# Tuning a nanobody against a MafI immunity protein

A glutamate on one of the target's helices had mixed company in the starting complex: hydrophobic side chains from the binder lay against it, a lysine paired with its charge, and an aspartate brought a second negative charge close by. The target was a MafI family immunity protein from Pseudomonas, and the binder was a 119-residue nanobody. All structures and binding effects described here were computed, and none was measured.

Target sequence: MSRDDVFVEKSLTALLEELESQPEMAIFFASDILGYEDTLSNIREWLEDDGEYGLAYEVMVSLLERFDFKISGKSAVRLLEVGLYFGYKTDLESDRDLDWRT

Starting nanobody: EVQLVESGGGLVQPGGSLRLSCAASGFLFVFFDMSWVRQAPGKGLEWVATIKDDGSSKDYVDSVKGRFTISRDNAKKSLYLQMNSLRAEDTAVYYCAKLSIFGGGFDYRGQGTLVTVSS

Structure prediction before any mutation:
């Protein structure tokens, strides 16, 4: 599947909505440099505007590792599926043809 | 847009010191482990050091242990490499890099800063 993968965007957006529904978690974001609202807003921008699904995925995994968000079993399975998808797409240096890495 | 901009390179005598800096923008720097990598003339990329996103753990290639120190300032979105006791073999272009969590290489790196160790 290409970068147009509707499954990845929908799965990550659904997880983001679950994180957004837990504003009580903001008090555990203990530093001025790591705000709950700003973090989730940036993830939404990556998903909706920038197509940076990899960055969004990495930050969401980090959030789940750092904080005790509650997520549905469905979102947990979808997150695993997205991770497998990215692992499948990882290949040798995108010599594959392009210099589109930033 | 992800940007990584290295600075601080230059010409230095063996035994000397340099401090490299990297300014990051366009991503949530605080969430990502960061690395320095280098490329000597005519050679491939060599990993030098990695620092965990919160700074709690650092790792180095054996050839620089005890001489180089990686550090970060998450408030300034900056990565640093303090290089002491420099040797001719440290001559290289140094890059600030974000590694892919899926292995296989670097997602992003900057343009590099040249360090030349020569008498």
């Amino acid at each position: 599947m290409s970068r147009d993968d509707v499954f990845v965007e929908k799965s990550l957006t659904a997880l983001l909505e679950e994180l957004e529904s837990q504003p009580e978690m903001a008090i555990f974001f203990a530093s001025d440099i790591l705000g709950y609202e700003d973090t989730l807003s940036n993830i939404r921008e990556w998903l909706e505007d920038d197509g940076e699904y990899g960055l969004a995925y990495e930050v969401m995994v980090s959030l789940l590792e750092r904080f005790d968000f509650k997520i549905s079993g469905k979102s947990a399975v979808r997150l695993l599926e997205v991770g497998l998808y990215f692992g499948y797409k990882t290949d040798l240096e995108s010599d594959r043809d392009l210099d589109w890495r930033t | 847009e992800v940007q990584l901009v290295e600075s601080g390179g230059g010409l230095v005598q063996p035994g000397g010191s340099l401090r490299l800096s990297c300014a990051a923008s366009g991503f949530l720097f605080v969430f990502f482990d960061m690395s320095w990598v280098r490329q000597a003339p005519g050679k491939g990329l060599e990993w030098v050091a990695t620092i965990k996103d919160d700074g709690s753990s650092k790792d180095y290639v054996d050839s620089v242990k005890g001489r180089f120190t990686i550090s970060r300032d998450n408030a300034k979105k900056s990565l640093y490499l303090q290089m002491n006791s420099l040797r001719a073999e440290d001559t290289a272009v140094y890059y600030c890099a974000k590694l892919s969590i899926f292995g296989g290489g670097f997602d992003y790196r900057g343009q590099g800063t040249l360090v030349t160790v020569s008498s």

Residues are numbered sequentially along each chain, without an antibody numbering scheme. The nanobody's first binding loop, CDR1, laid Leu28, Phe31 and Phe32 around the target's Val59. From CDR2, Asp53 formed a salt bridge with target Arg66. CDR3 set Ile101 and Phe102 against target Tyr57, and placed Lys98 and Asp107 beside that glutamate, Glu58. Each variant was compared with the reference, meaning the best design up to that point.

## 1. F102H and D107Y

When F102H and D107Y were introduced, predicted binding weakened greatly. In the reference, Phe102 lay against the target's Tyr57, Gly83, Phe86, Gly87 and Thr90. Histidine offered this partly aromatic patch a smaller, more polar ring, while tyrosine at 107 replaced the negative charge near target Glu58 with bulk. The variant could not be placed reliably on the target, and neither substitution could be blamed alone.

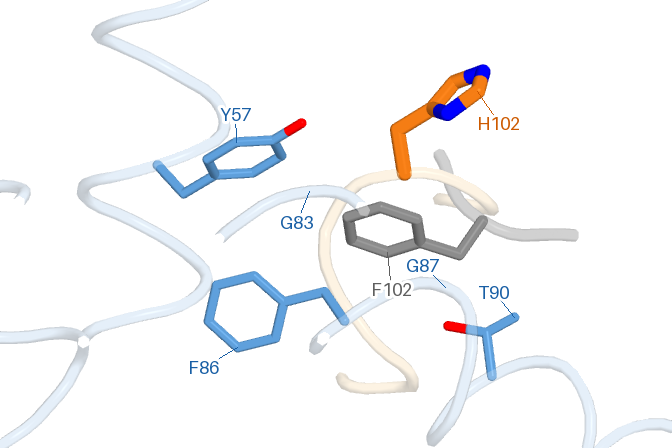
F102H, with the old side chain in gray, the new one in orange, and target residues including Tyr57, Phe86 and Thr90 in blue. These views use one predicted model apiece and draw its polar contacts as dashes; the text goes by what most predictions agree on, which may be fewer bonds.

## 2. F31M

The F31M variant was predicted to be a weaker binder than the reference. Phe31 in CDR1 had touched the target's Leu34, Thr39, Val59, Ser62, Leu63 and Arg66. Methionine lost Thr39 and Val59, and gains elsewhere, including a backbone hydrogen bond from binder Ile101 to target Glu58, did not compensate. A flexible chain probably filled this largely hydrophobic site less well than a broad ring.

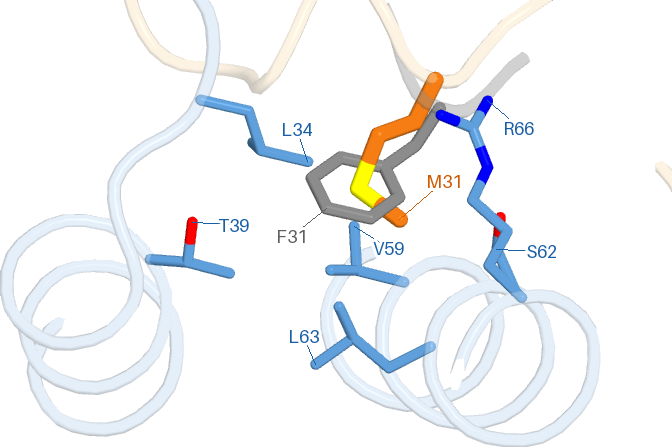
F31M among target residues Leu34, Thr39, Val59, Ser62, Leu63 and Arg66.

## 3. L28Q

With L28Q introduced, the predicted affinity rose. Leucine at this CDR1 position had rested against the target's Thr39, Asn42, Trp46 and Val59. Glutamine kept Thr39 and Val59, reached Leu34 and formed a hydrogen bond with Asn42. Binder Phe27 took over the contact with target Trp46, and Ile101 gained a backbone hydrogen bond to target Glu58.

Glutamine may suit this mixed surface because its carbon stem can pack while its amide meets polar neighbors. L28Q was carried forward in the new reference.

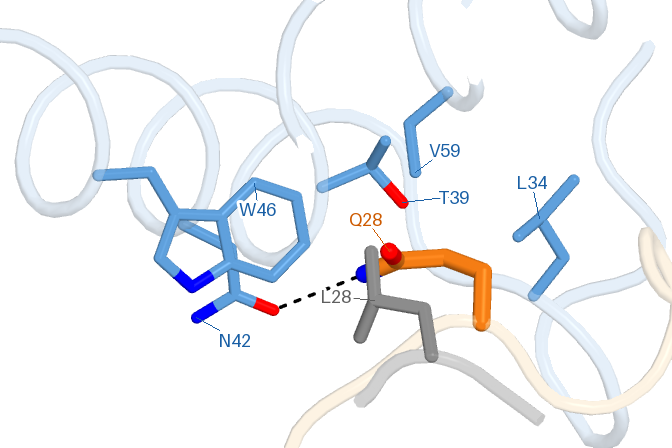
L28Q beside target residues Leu34, Thr39, Asn42, Trp46 and Val59.

## 4. F31N

There was reason to expect that F31N made binding much weaker. The substitution put a short, polar amide where the ring had met the target's Leu34, Val59 and Leu63, and no dependable model of the complex emerged. Together with the milder loss from methionine, this suggested that position 31 needed nonpolar bulk.

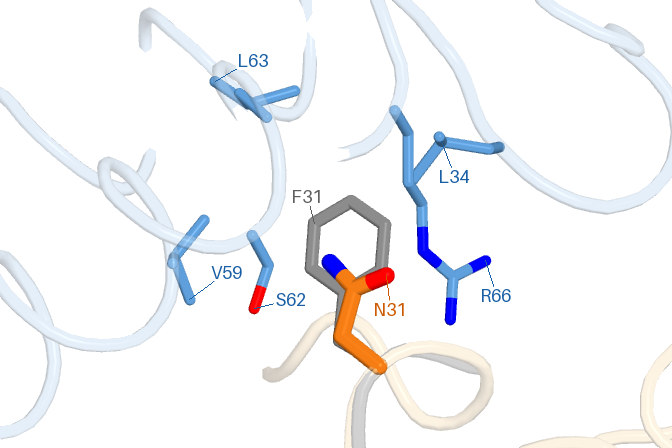
F31N laid onto the earlier design's pose, near target residues Leu34, Val59, Ser62, Leu63 and Arg66.

## 5. Q28L and L99N

Introducing Q28L and L99N weakened binding in the prediction. Leucine at 28 regained target Trp46 but could not hydrogen-bond to Asn42. In CDR3, Leu99 had leaned on the target's Trp100, whereas asparagine only grazed Glu58. The binder also shifted, and its Ile101 lost the backbone hydrogen bond. Undoing the earlier gain probably contributed, although the share due to L99N remained unknown.

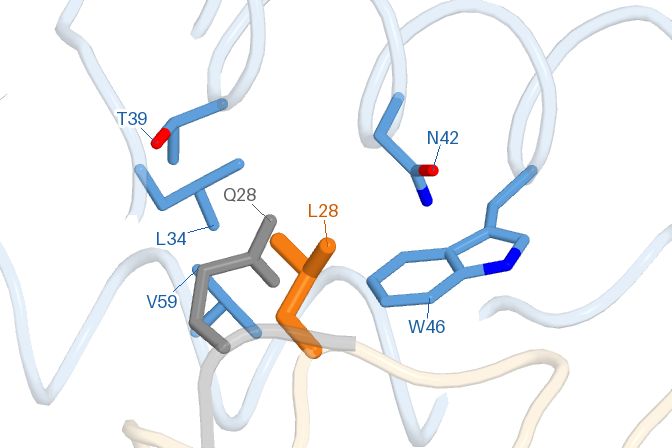
Q28L beside target residues Leu34, Thr39, Asn42, Trp46 and Val59.

## 6. F32M and D107E

The variant with F32M and D107E was computed to be a far weaker binder than the reference. Phe32 in CDR1 had covered Leu55, Glu58 and Val59 on a target helix. Methionine removed that flat ring, while glutamate at 107 kept a negative charge near target Glu58 on a longer arm. Either could have hurt, and the bound arrangement was too uncertain to show what the new side chains did.

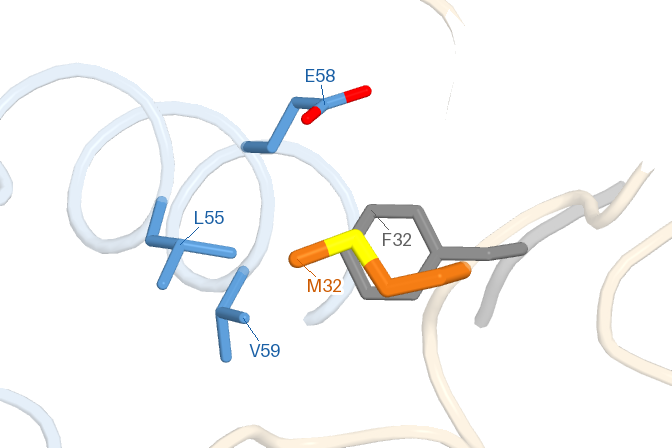
F32M next to target residues Leu55, Glu58 and Val59.

## 7. V30T and K98R

With V30T and K98R in place, the modelled affinity fell sharply. Val30 in CDR1 had touched target Ile33 and made a backbone hydrogen bond to Arg66, while Lys98 in CDR3 formed the salt bridge with target Glu58. Both substitutions were conservative, since threonine resembles valine in shape and arginine keeps lysine's charge. No trustworthy pose was found, and the contacts did not explain so large a loss.

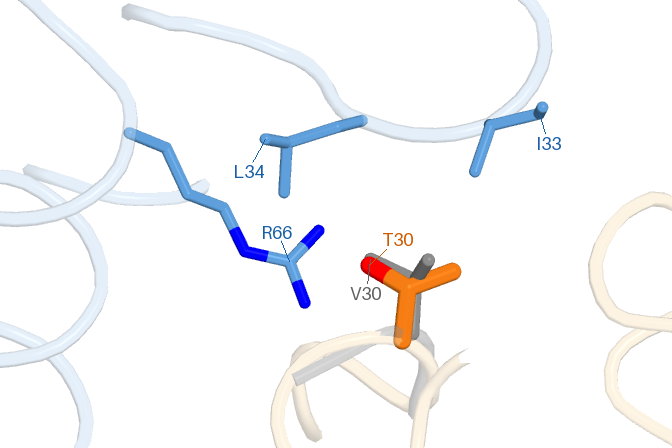
V30T laid onto the earlier design's pose, with target residues Ile33, Leu34 and Arg66.

## 8. D53R

D53R was expected to make binding far weaker. Asp53 in CDR2 had paired with the target's Arg66, so the substitution removed a salt bridge and brought in a bulky residue with the same charge as its neighbor. The variant had no convincing bound position. Lost attraction and added repulsion were the likely causes.

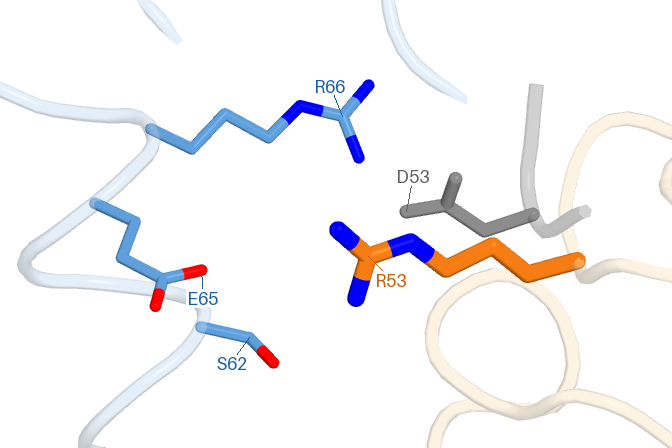
D53R near target residues Ser62, Glu65 and Arg66.

## 9. Q28L and S100R

When Q28L and S100R entered the binder, predicted binding dropped steeply. Ser100 in CDR3 had only brushed the target's Glu58. Arginine might in principle have paired with that glutamate, but no reliable complex emerged to support the idea. It may have been too large for the spot, though the simultaneous loss of the Gln28 amide clouded the interpretation.

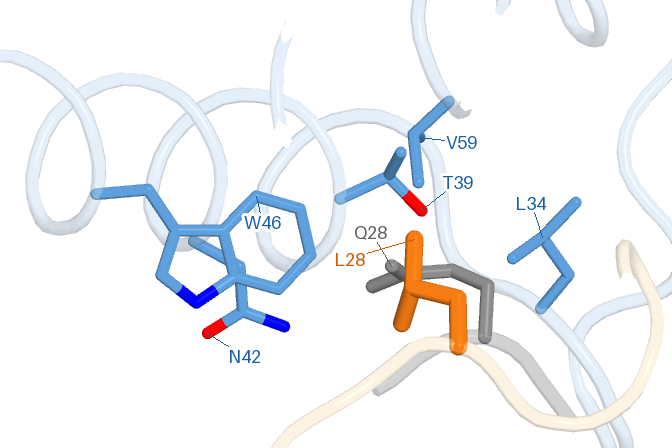
Q28L with target residues Leu34, Thr39, Asn42, Trp46 and Val59.

## 10. G26A and G105I

The variant carrying G26A and G105I was a weaker predicted binder than the reference. Position 26 in CDR1 made only glancing contact with target Trp46, before and after. Gly105 in CDR3 had skimmed the target's Leu98 and Trp100, whereas isoleucine settled against Thr90 and Asp99. Elsewhere, binder Gln28 lost its hydrogen bond to Asn42, and Phe102 lost target Gly54. Replacing the glycines may have constrained the loops enough to disturb these contacts.

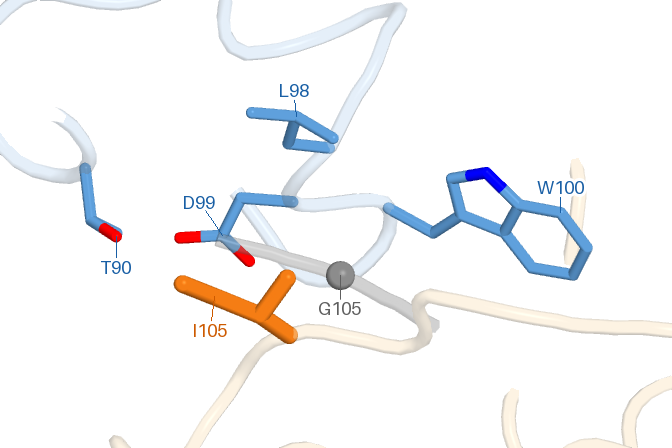
G105I among target residues Thr90, Leu98, Asp99 and Trp100.

## 11. F102T

With F102T introduced, the computed affinity fell. In the reference, this CDR3 ring spanned the target's Gly54, Tyr57, Glu58, Phe86 and Thr90. Threonine scarcely reached Glu58 and Phe86 and lost the rest. As a lone substitution, it gave cleaner evidence than the earlier histidine variant that this patch favored a large hydrophobic side chain.

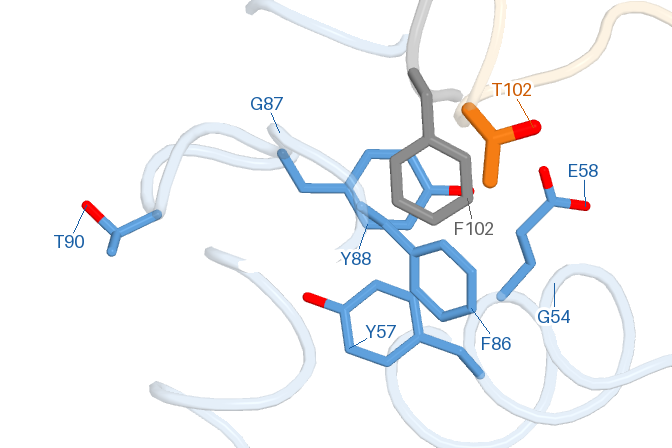
F102T with target residues including Gly54, Tyr57, Glu58, Phe86 and Thr90.

## 12. L99V and G105S

There was reason to expect that L99V and G105S together made binding stronger. Shortening Leu99 to valine gave up its contact with the target's Trp100 and left only a light touch on Glu58. However, Ser105 now rested against that tryptophan, which glycine had hardly reached, and so did binder Ser35.

The paired CDR3 substitutions may have made a better seat for the large indole ring, though neither was tested alone. Both were carried forward with L28Q as the new reference.

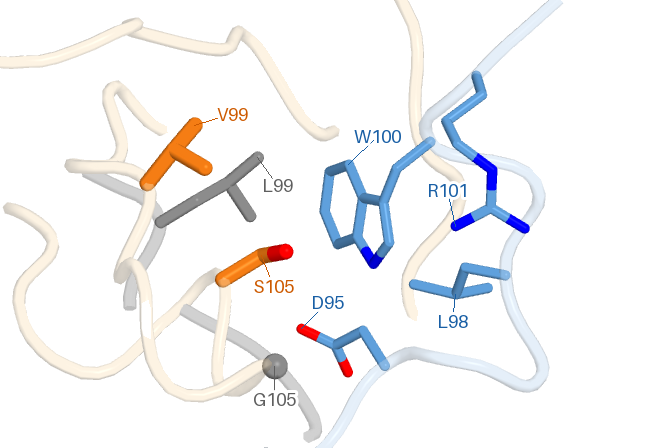
G105S and L99V near target residues Asp95, Leu98, Trp100 and Arg101.

## 13. Q28V

Once Q28V was introduced, modelled binding became much weaker. Gln28 had contacted the target's Leu34, Thr39 and Val59, and valine retained only Val59. Binder Val30 also lost target Leu34 and Ser35 lost Trp100, although Ile101 picked up target Val61.

The current reference no longer showed the hydrogen bond to target Asn42, so that bond could not explain the difference. More likely, the short, branched valine lacked glutamine's reach.

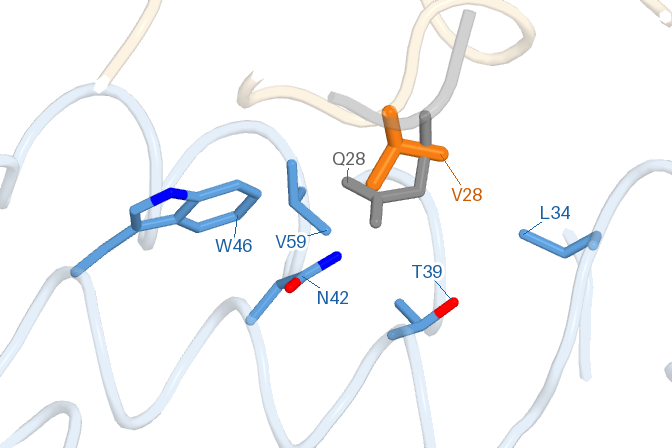
Q28V beside target residues Leu34, Thr39, Asn42, Trp46 and Val59.

## 14. S105R

The S105R variant was about level with the reference in predicted binding. Arginine contacted the target's Ser94 in place of Trp100, and the binder shifted. Its Ser35, Val37 and Phe106 lost the tryptophan, while framework Leu45 gained it. The new contacts may have roughly offset the lost ones, and the reference kept Ser105.

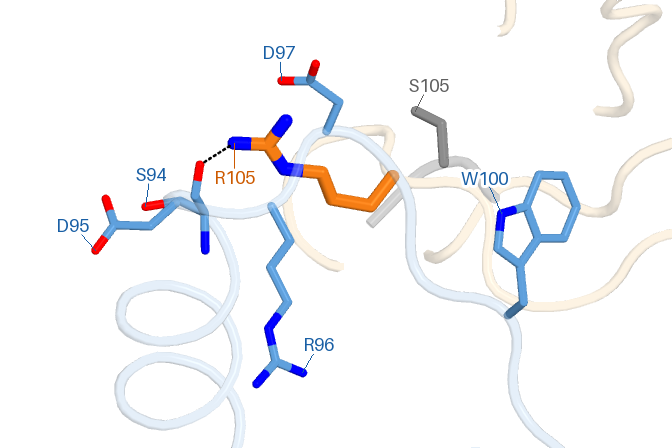
S105R near target residues Ser94, Asp95, Arg96, Asp97 and Trp100.

## 15. Q28L and F31Y

With Q28L and F31Y introduced, the predicted affinity fell a long way. Leu28 added contacts with the target's Asn42 and Trp46. Tyr31 lost target Ser62 but hydrogen-bonded to Thr39, and binder Asp107 was no longer close to target Glu58.

These mostly favorable-looking changes did not explain the result. Burying a hydroxyl among hydrophobic residues may have been costly, but leucine had already fared worse than glutamine at 28, so tyrosine could not be judged separately.

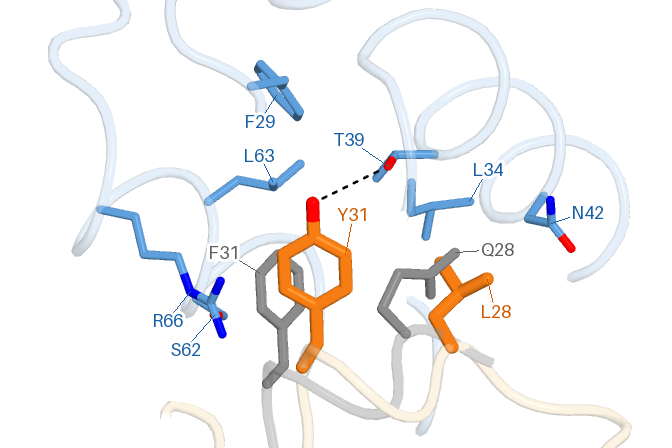
F31Y and Q28L among target residues including Leu34, Thr39, Asn42, Leu63 and Arg66.

## 16. Q28L and S100R

Q28L and S100R, now applied to the reference containing Val99 and Ser105, were expected to make binding far weaker. The pair again replaced the glutamine lying against target Leu34, Thr39 and Val59 and put a long, charged side chain into CDR3. As before, the binder could not be positioned with confidence, so the neighboring CDR3 substitutions had not rescued the combination.

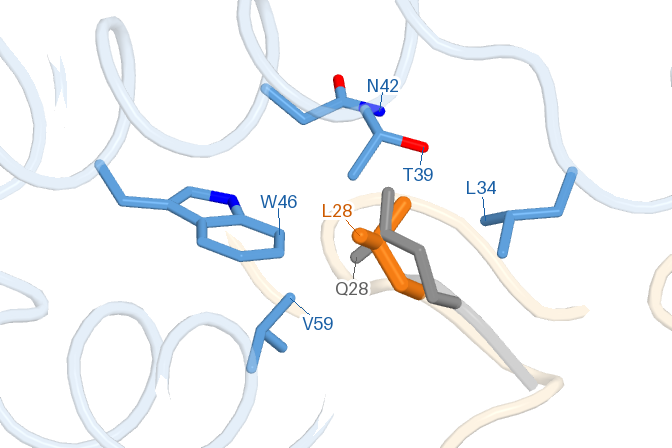
Q28L with target residues Leu34, Thr39, Asn42, Trp46 and Val59.

## The resulting design

The best design was variant 12, which carried L28Q, L99V and G105S. It was predicted to bind far better than the starting nanobody, with moderate confidence in the modelled interface.

Final sequence: EVQLVESGGGLVQPGGSLRLSCAASGFQFVFFDMSWVRQAPGKGLEWVATIKDDGSSKDYVDSVKGRFTISRDNAKKSLYLQMNSLRAEDTAVYYCAKVSIFGGSFDYRGQGTLVTVSS

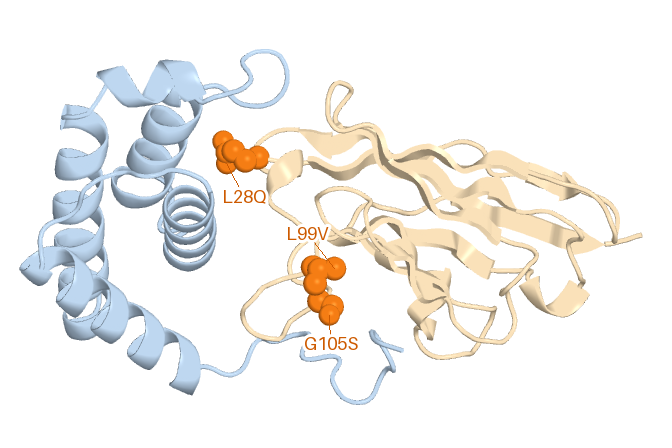
The whole final complex, with the target in pale blue, the binder in pale orange, and the side chains changed by L28Q, L99V and G105S as orange spheres.

## What this target wants from a binder

The predictions favored phenylalanine at binder position 31, against the target's Leu34, Val59 and Leu63, and at 102, against Tyr57 and Phe86. Smaller or more polar replacements fared worse at both. Binder Phe32 and Ile101 also covered the helix around target Glu58, though their individual contributions were not isolated. At 28, the preference was for glutamine, long and polar-tipped, over leucine or valine.

The favored design met the target's charges with opposite ones: Asp53 against target Arg66, and Lys98 against target Glu58. The evidence was clearest for Asp53, since Lys98 was changed only in a pair. Around the target's Trp100, the predictions favored the modestly sized Val99 and Ser105 together, with binder Ser35, Val37, Trp47 and Phe106 helping to seat the ring.

The changes to avoid, by these predictions, were a positive charge at 53, loss of the rings at 31 or 102, and a short hydrophobic residue at 28. Arginine at 100 and tyrosine at 31 were also suspect, although each was tried only alongside Q28L.